Interviewer: A tryptophan stands out at this site, on a helix of the target, a DUF5615 domain-containing protein from Alphaproteobacteria. The target reads: MKFLVDAQLPPGLCDWLREKGHEAIHVRDLGEQVFTDIRIAQILEAEQSILLSKDEDFVTLRLPDRFAFLWLRCGNISNRGLAAWLELEWVSVERRLDAGARFITLR

The starting design, a 90-residue minibinder, reads: GLEELMKKFVEALPGDDPLVLPAIFVAIYRILKKKFGSEEKAIEVLEENRDKFLKIMAKLYRKFMANDNPFKLGSIIKSDEELIEVLKSV

The predicted pose of the binder on its target:
């Protein structure tokens, strides 16, 4: 699967996703300084990507049917806590994405 | 079940992070489940080798907390020589 990692998440999460067998890019690596919600939706559609973000603003968007939103409701946890939390949940997340879920929340 | 077993393993170890030790346990469990194709067998192996796995988990916790890259937890677990040897023996 292909992931787009939002600006508020650590870039090292892309390496973690690659180790899990996925493609990943962080928005900082796209060469743009500012991303609107519309621009993010365009990238997701063009790349058929899954958005990984803490930002609740994407919850209210109507995303195209061909991609998914993985909403991390983790608050202000350390990067180690985030990594551990993702290790706990990841098998379930992958199963749901493979089954066609378009909106997944992790708390 | 698996959740109760995880709690027993985590409670037996010193740690101040509520997520790291559970994550290590689940990663080891998944390796065993993939090896044996059975949740029941993976649980049995963990129970039968409790002291070995507890020692490994404590070492992996220390390795992870000392690592400068927090997203290397999975690779730290998969590359641990003592874990690899125990997995060969079961």
């Amino acid at each position: 699967m292909k992931f787009l990692v939002d600006a508020q998440l650590p870039p090292g999460l892309c390496d973690w996703l690659r180790e899990k067998g996925h493609e990943a890019i962080h928005v900082r690596d796209l060469g743009e300084q500012v991303f609107t919600d519309i621009r993010i939706a365009q990238i997701l559609e063009a790349e058929q990507s899954i958005l990984l973000s803490k930002d609740e603003d994407f919850v209210t968007l109507r995303l195209p049917d061909r991609f998914a939103f993985l909403w991390l409701r983790c608050g202000n946890i350390s990067n180690r806590g985030l990594a551990a939390w993702l290790e706990l949940e990841w098998v379930s997340v992958e199963r749901r994405l493979d089954a066609g879920a378009r909106f997944i929340t992790l708390r | 079940g698996l959740e109760e077993l995880m709690k027993k393993f985590v409670e037996a170890l010193p740690g101040d992070d509520p997520l790291v030790l559970p994550a290590i346990f689940v990663a080891i469990y998944r390796i065993l489940k993939k090896k044996f194709g059975s949740e029941e067998k993976a649980i049995e192996v963990l129970e039968e080798n409790r002291d070995k796995f507890l020692k490994i988990m404590a070492k992996l916790y220390r390795k992870f907390m000392a690592n400068d890259n927090p997203f290397k937890l999975g690779s730290i677990i998969k590359s641990d020589e003592e874990l690899i040897e125990v997995l060969k023996s079961v």

How do they meet?

Designer: That tryptophan, Trp16, lines a patch with the target's Pro10, Gly12, Leu13, Leu82 and Ala83, where the binder's Phe71 sits. The binder's second helix lies along target Ala84, Leu88 and Val91, and its backbone hydrogen-bonds to target Arg80. Every structure and change in binding here is a model's prediction rather than an observation.

Interviewer: Take the binder mutant p.Lys72Arg+p.Leu73Ile. Loop residue Lys72 forms a salt bridge with target Glu19, and Leu73, in the fourth helix, rests on target Ala84.

Designer: Computed binding goes up, and this becomes the incumbent, the design that new swaps build on and compete with. Arg72 only grazes Glu19, which now hydrogen-bonds to binder Ser75. Ile73 and binder Ala23 reach target Glu87, while binder Arg30 loses a backbone hydrogen bond and nears target Lys20. The repacking may help, but neither swap can take sole credit.

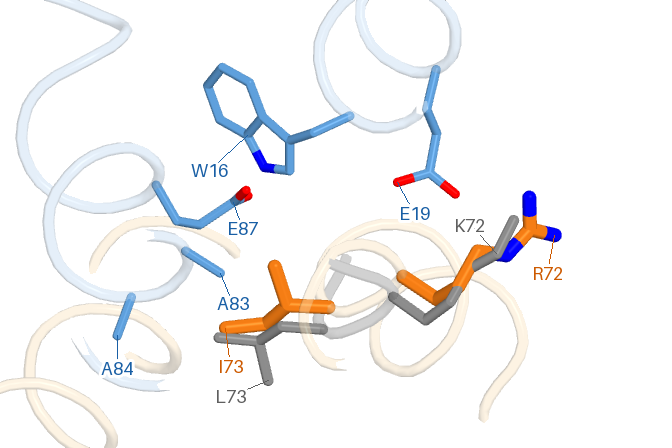
The p.Lys72Arg+p.Leu73Ile swaps near target Glu19, Ala84 and Glu87, with old side chains gray, new ones orange and target residues blue. Throughout, dashed lines are the polar contacts of just the one model drawn; a bond that most other predictions lack is treated as absent in the text.

Interviewer: What about p.Ala27Arg+p.Phe71Leu? Second-helix Ala27 touches target Glu87, and Phe71, on a loop, fills the Trp16 patch, now also touching target Asn79.

Designer: It scores far below the incumbent. The model cannot place the binder reliably, so there are no contacts to interpret, and either swap could be responsible.

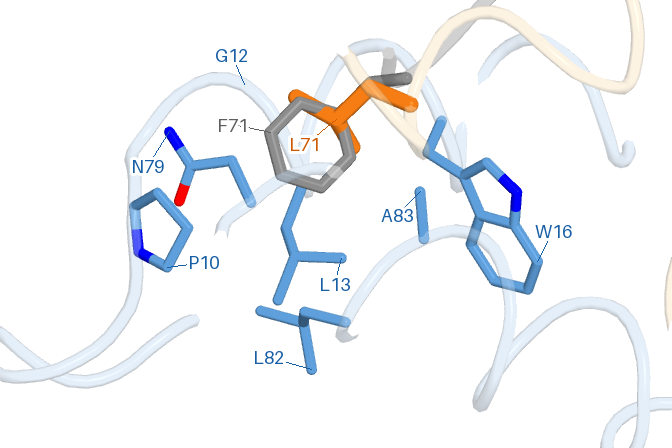
The p.Phe71Leu swap, laid onto the earlier pose, near target Leu13, Trp16 and Leu82.

Interviewer: And p.Phe71Leu alone, at that same patch?

Designer: It is far less likely to bind, by the model, again with no dependable placement. This swap suffices for the loss. Leucine is hydrophobic too, but probably cannot cover the surface as a flat ring does.

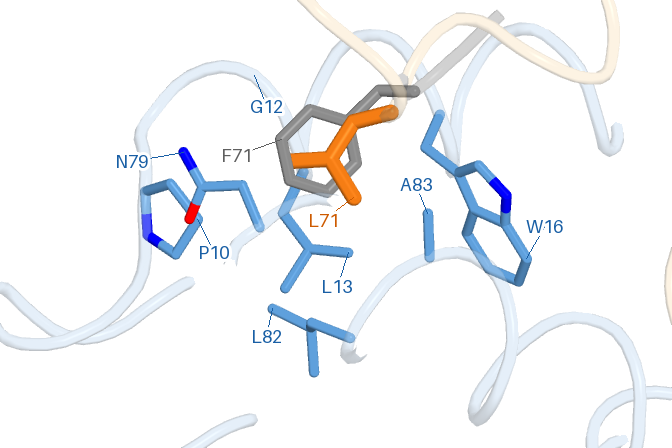
The p.Phe71Leu swap among target Pro10, Leu13 and Trp16.

Interviewer: Then p.Phe71Trp+p.Ile73Val, changing the ring beside target Trp16 and the side chain against target Glu87?

Designer: Computed binding drops sharply. Trp71 touches the same residues as phenylalanine, while Val73 only brushes target Trp16, Glu19 and Glu87. The larger ring may fit awkwardly, or valine may be too short; the pair leaves that open.

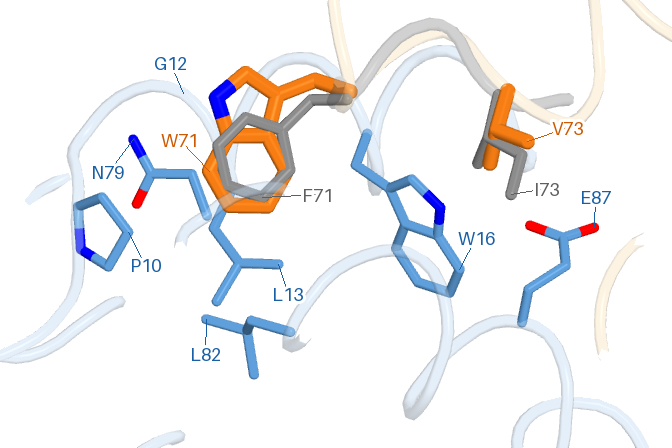
The p.Phe71Trp+p.Ile73Val swaps near target Trp16, Leu82 and Glu87.

Interviewer: How about p.Phe71Tyr+p.Arg72Ala? Phe71 reaches target Leu82 within its patch, and Arg72 skims target Glu19.

Designer: The pair is predicted to diminish binding. Tyr71 hydrogen-bonds to target Asn79 but loses Leu82, and Ala72 makes no lasting contact. Binder Lys78 gains a salt bridge with Glu19, while binder Leu19 leaves target Trp85. The polar gains perhaps fail to repay the lost hydrophobic packing.

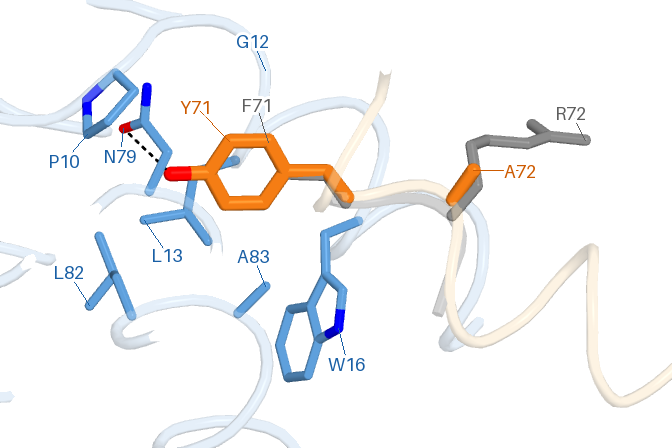
The p.Phe71Tyr+p.Arg72Ala swaps with target Trp16, Asn79 and Leu82.

Interviewer: In the second helix, Val26 leans on target Leu88 and Ala27 on target Glu87. What does p.Val26Thr+p.Ala27Thr do?

Designer: It is predicted to be beneficial and takes over as incumbent. Thr26 keeps only a light touch on Leu88, but Thr27 hydrogen-bonds to Glu87. A hydroxyl suits that acidic neighbor and plausibly explains the gain, though the swaps come together.

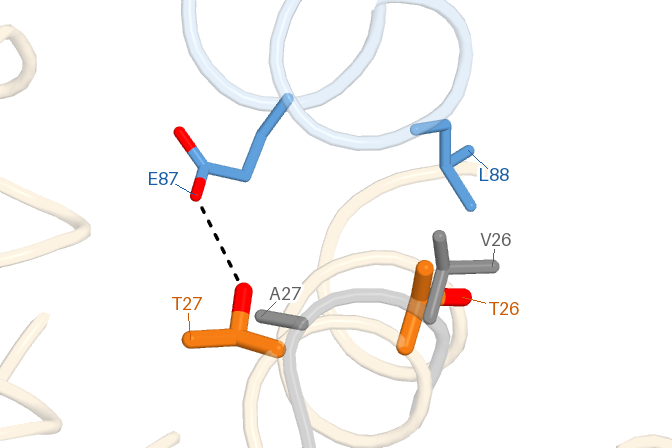
The p.Val26Thr+p.Ala27Thr swaps beside target Glu87 and Leu88.

Interviewer: Met6, in the first helix, has no consistent contact with the target. What happens with p.Met6Arg?

Designer: The mutant is more likely to bind, by the model, and is carried forward. Arg6 just reaches target Leu88, too faintly to explain the improvement.

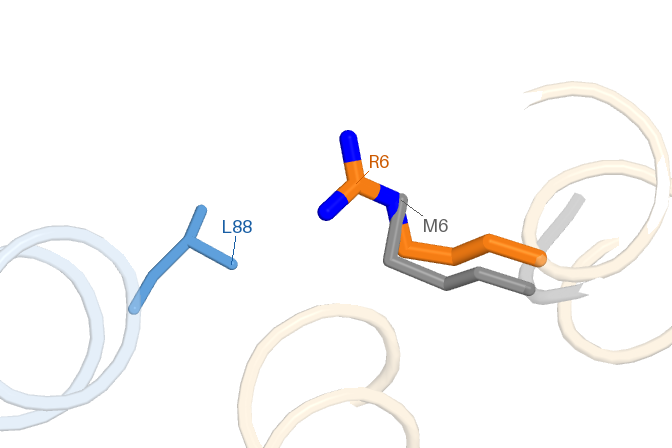
The p.Met6Arg swap near target Leu88.

Interviewer: And p.Pro70Gly? That loop proline sits against target Asn79 and Arg80.

Designer: It is predicted to be strongly deleterious, and the model settles on no trustworthy complex. Glycine removes both the ring's contact surface and its rigidity, which may hold neighboring Phe71 in position.

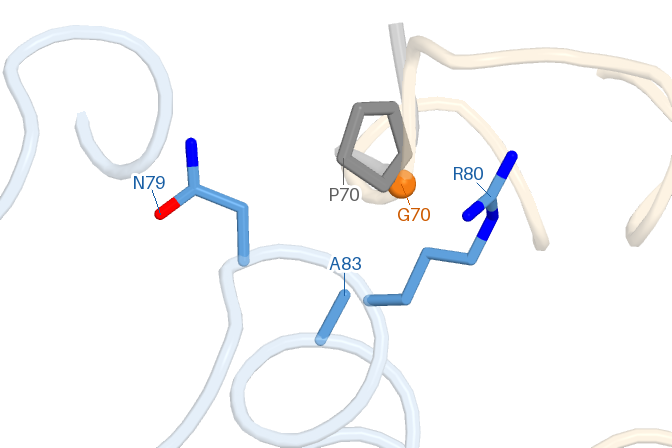
The p.Pro70Gly swap near target Asn79, Arg80 and Ala83.

Interviewer: Third-helix Phe64 also lies against target Arg80. How does p.Phe64Val fare?

Designer: It scores below the incumbent. Val64 makes a backbone hydrogen bond to Arg80, but binder Met65 loses its own. Binder Val20 gains contact with Arg80, and Ala23 with target Leu88. Valine presumably supports the long arginine side chain less well than a broad ring.

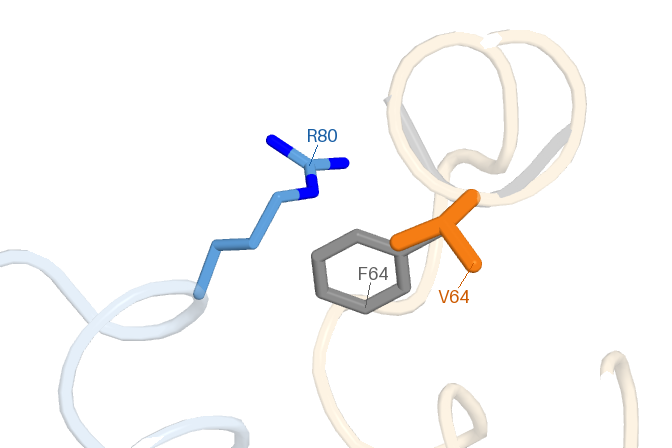
The p.Phe64Val swap beside target Arg80.

Interviewer: What of p.Val20Ile+p.Ser79Lys? Second-helix Val20 touches target Ala84, while fourth-helix Ser79 has no regular partner on the target.

Designer: That is predicted to be neutral, so the incumbent stays. Ile20 still meets Ala84, and Lys79 finds no stable contact. Both positions seem to tolerate these changes.

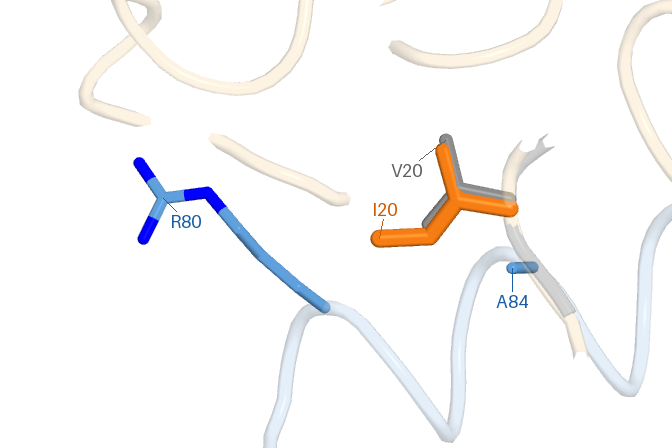
The p.Val20Ile swap near target Arg80 and Ala84.

Interviewer: Ile77, also in the fourth helix, makes no sustained target contact. What about p.Ile77Val?

Designer: Computed binding goes down steeply. Val77 stays clear of the target too, so contacts offer no explanation. Isoleucine might support the binder's own fold, but that is conjecture.

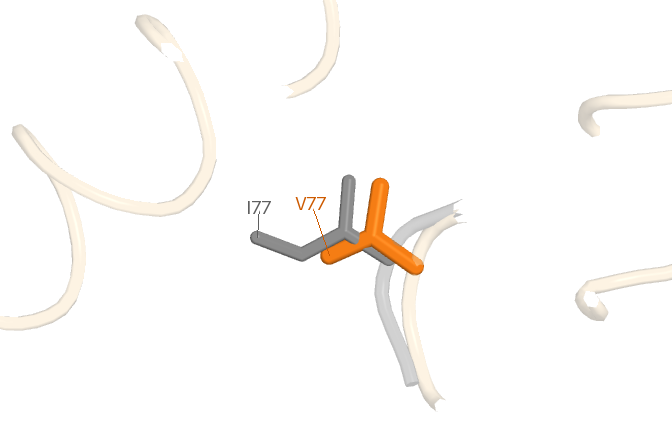
The p.Ile77Val swap, with no target residue close enough to draw.

Interviewer: What does p.Phe71Ile do to the ring's place among target Leu13, Trp16 and Leu82?

Designer: It is predicted to diminish binding greatly, and no credible docking emerges. As with leucine, a branched aliphatic side chain seems a poor substitute for the ring.

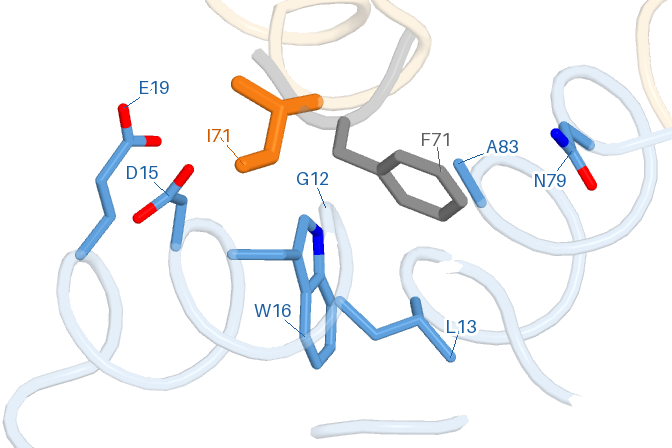
The p.Phe71Ile swap near target Leu13, Trp16 and Ala83.

Interviewer: And p.Arg6Phe, where the arginine lightly touches target Leu88?

Designer: Binding is less likely, by the model. Phe6 has no persistent target contact. Arginine outperforms both methionine and phenylalanine, so this position may prefer a polar side chain, though the contacts say little.

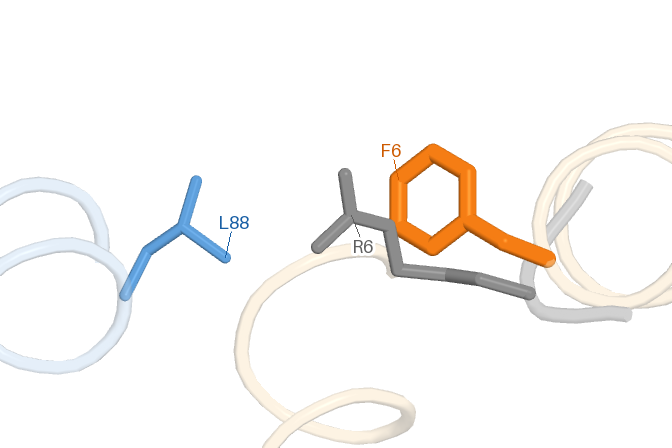
The p.Arg6Phe swap near target Leu88.

Interviewer: Second-helix Arg30 hydrogen-bonds to the backbone of target Glu87 and Leu88 and touches Val91. How does p.Arg30Asn come out?

Designer: It is predicted to boost binding and becomes the incumbent. Asn30 keeps Val91 and gives up those hydrogen bonds, while binder Ala23 gains contact with Leu88. A shorter, uncharged residue may let the helix seat better, and it avoids arginine's earlier proximity to positively charged target Lys20.

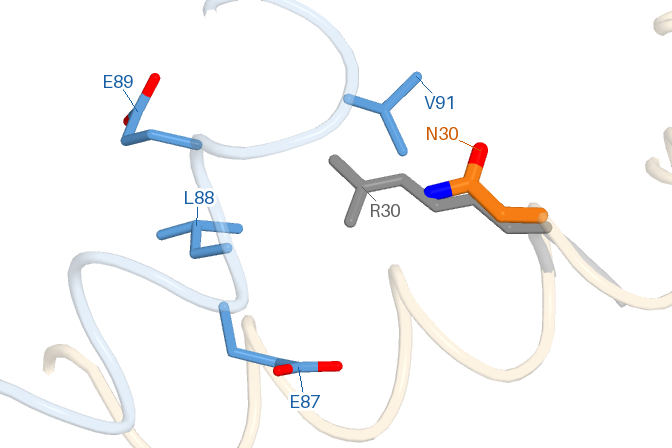
The p.Arg30Asn swap near target Glu87, Leu88 and Val91.

Interviewer: What about p.Val20His, at the contact with target Ala84?

Designer: It scores far below the incumbent. His20 touches target Arg80 as well as Ala84, binder Leu19 gains Ala84, and Phe64 gains a backbone hydrogen bond to Arg80. But binder Pro22 and Ala23 lose target Leu88, and Ala23 loses Glu87. The polar ring probably displaces the helix where isoleucine could fit.

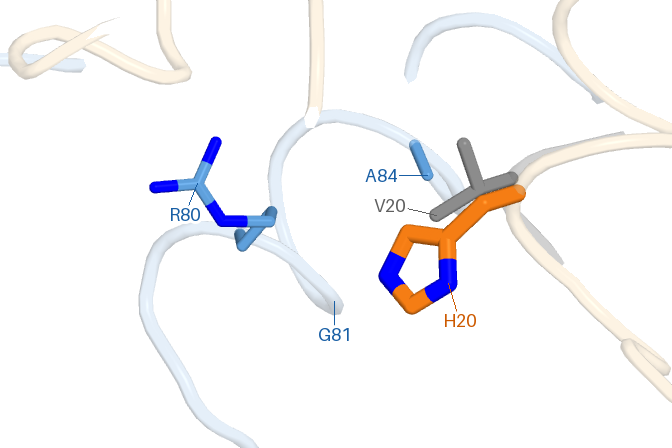
The p.Val20His swap beside target Arg80, Gly81 and Ala84.

Interviewer: Consider p.Arg6Tyr+p.Phe71Ser, with Arg6 grazing target Leu88 and Phe71 in the Trp16 patch.

Designer: The mutant is far less likely to bind, by the model, and its placement is unresolved. Small, polar serine would leave the patch bare, though Tyr6 may contribute.

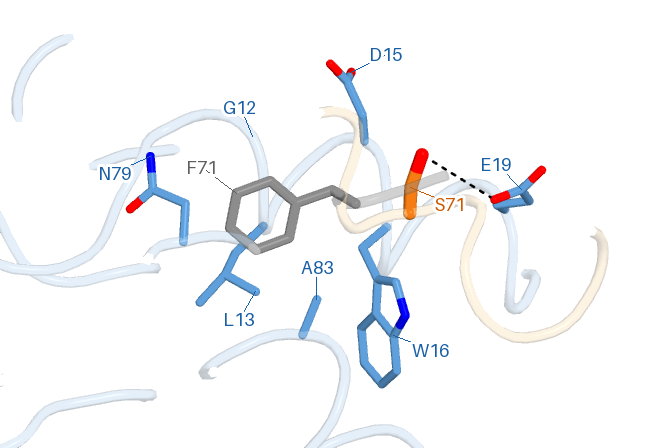
The p.Phe71Ser swap near target Leu13, Trp16 and Ala83.

Interviewer: And p.Phe71Arg+p.Ile73Gln? Beside Phe71's patch, Ile73 now covers target Ala83, Ala84 and Glu87.

Designer: It is predicted to be severely deleterious, with no reliable binding arrangement. Putting charged and polar groups against a largely hydrophobic surface is the likely cost, although their shares cannot be separated.

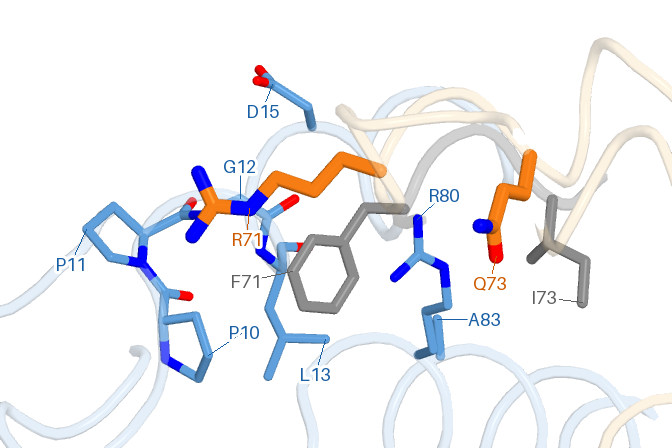
The p.Phe71Arg+p.Ile73Gln swaps, laid onto the earlier pose, near target Pro10, Leu13 and Ala83.

Interviewer: Which design comes out best overall?

Designer: The one carrying p.Met6Arg+p.Val26Thr+p.Ala27Thr+p.Arg30Asn+p.Lys72Arg+p.Leu73Ile. Its computed binding is far above the start's, and the model is confident in its interface, although binder Lys78 sits near the like charge of target Lys20. It reads: GLEELRKKFVEALPGDDPLVLPAIFTTIYNILKKKFGSEEKAIEVLEENRDKFLKIMAKLYRKFMANDNPFRIGSIIKSDEELIEVLKSV

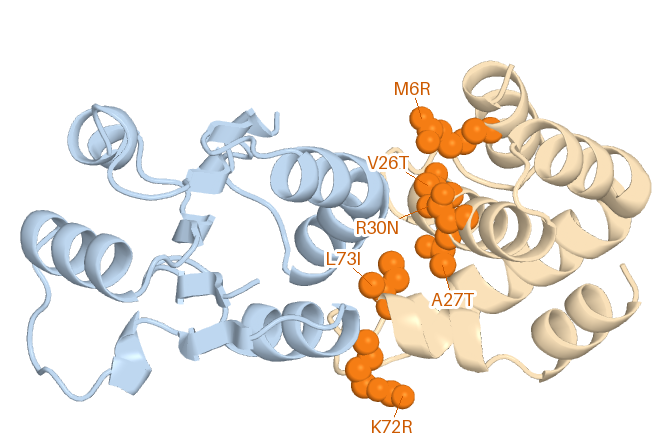
The whole final complex, with the target pale blue, the binder pale orange and side chains that differ from the start as orange spheres.

Interviewer: So what does this target want from a binder?

Designer: The predictions favor phenylalanine at binder position 71 for the target's Trp16 patch, with rigid Pro70 beside it. Target Arg80 is best served by Phe64's ring and backbone hydrogen bonds from binder Met65 and Asn67. Along target Gly81 to Leu88, the favored binder surface is hydrophobic: Leu19, valine or isoleucine at 20, Pro22, Ala23 and Ile73. At the edge, the predictions favor polar residues: Thr27 for target Glu87, accompanied by Thr26, plus short, neutral Asn30 and Arg6. They argue against replacing Phe71, loosening the loop with glycine, shrinking Phe64, putting histidine at 20, or trimming Ile77, even though it lies off the interface.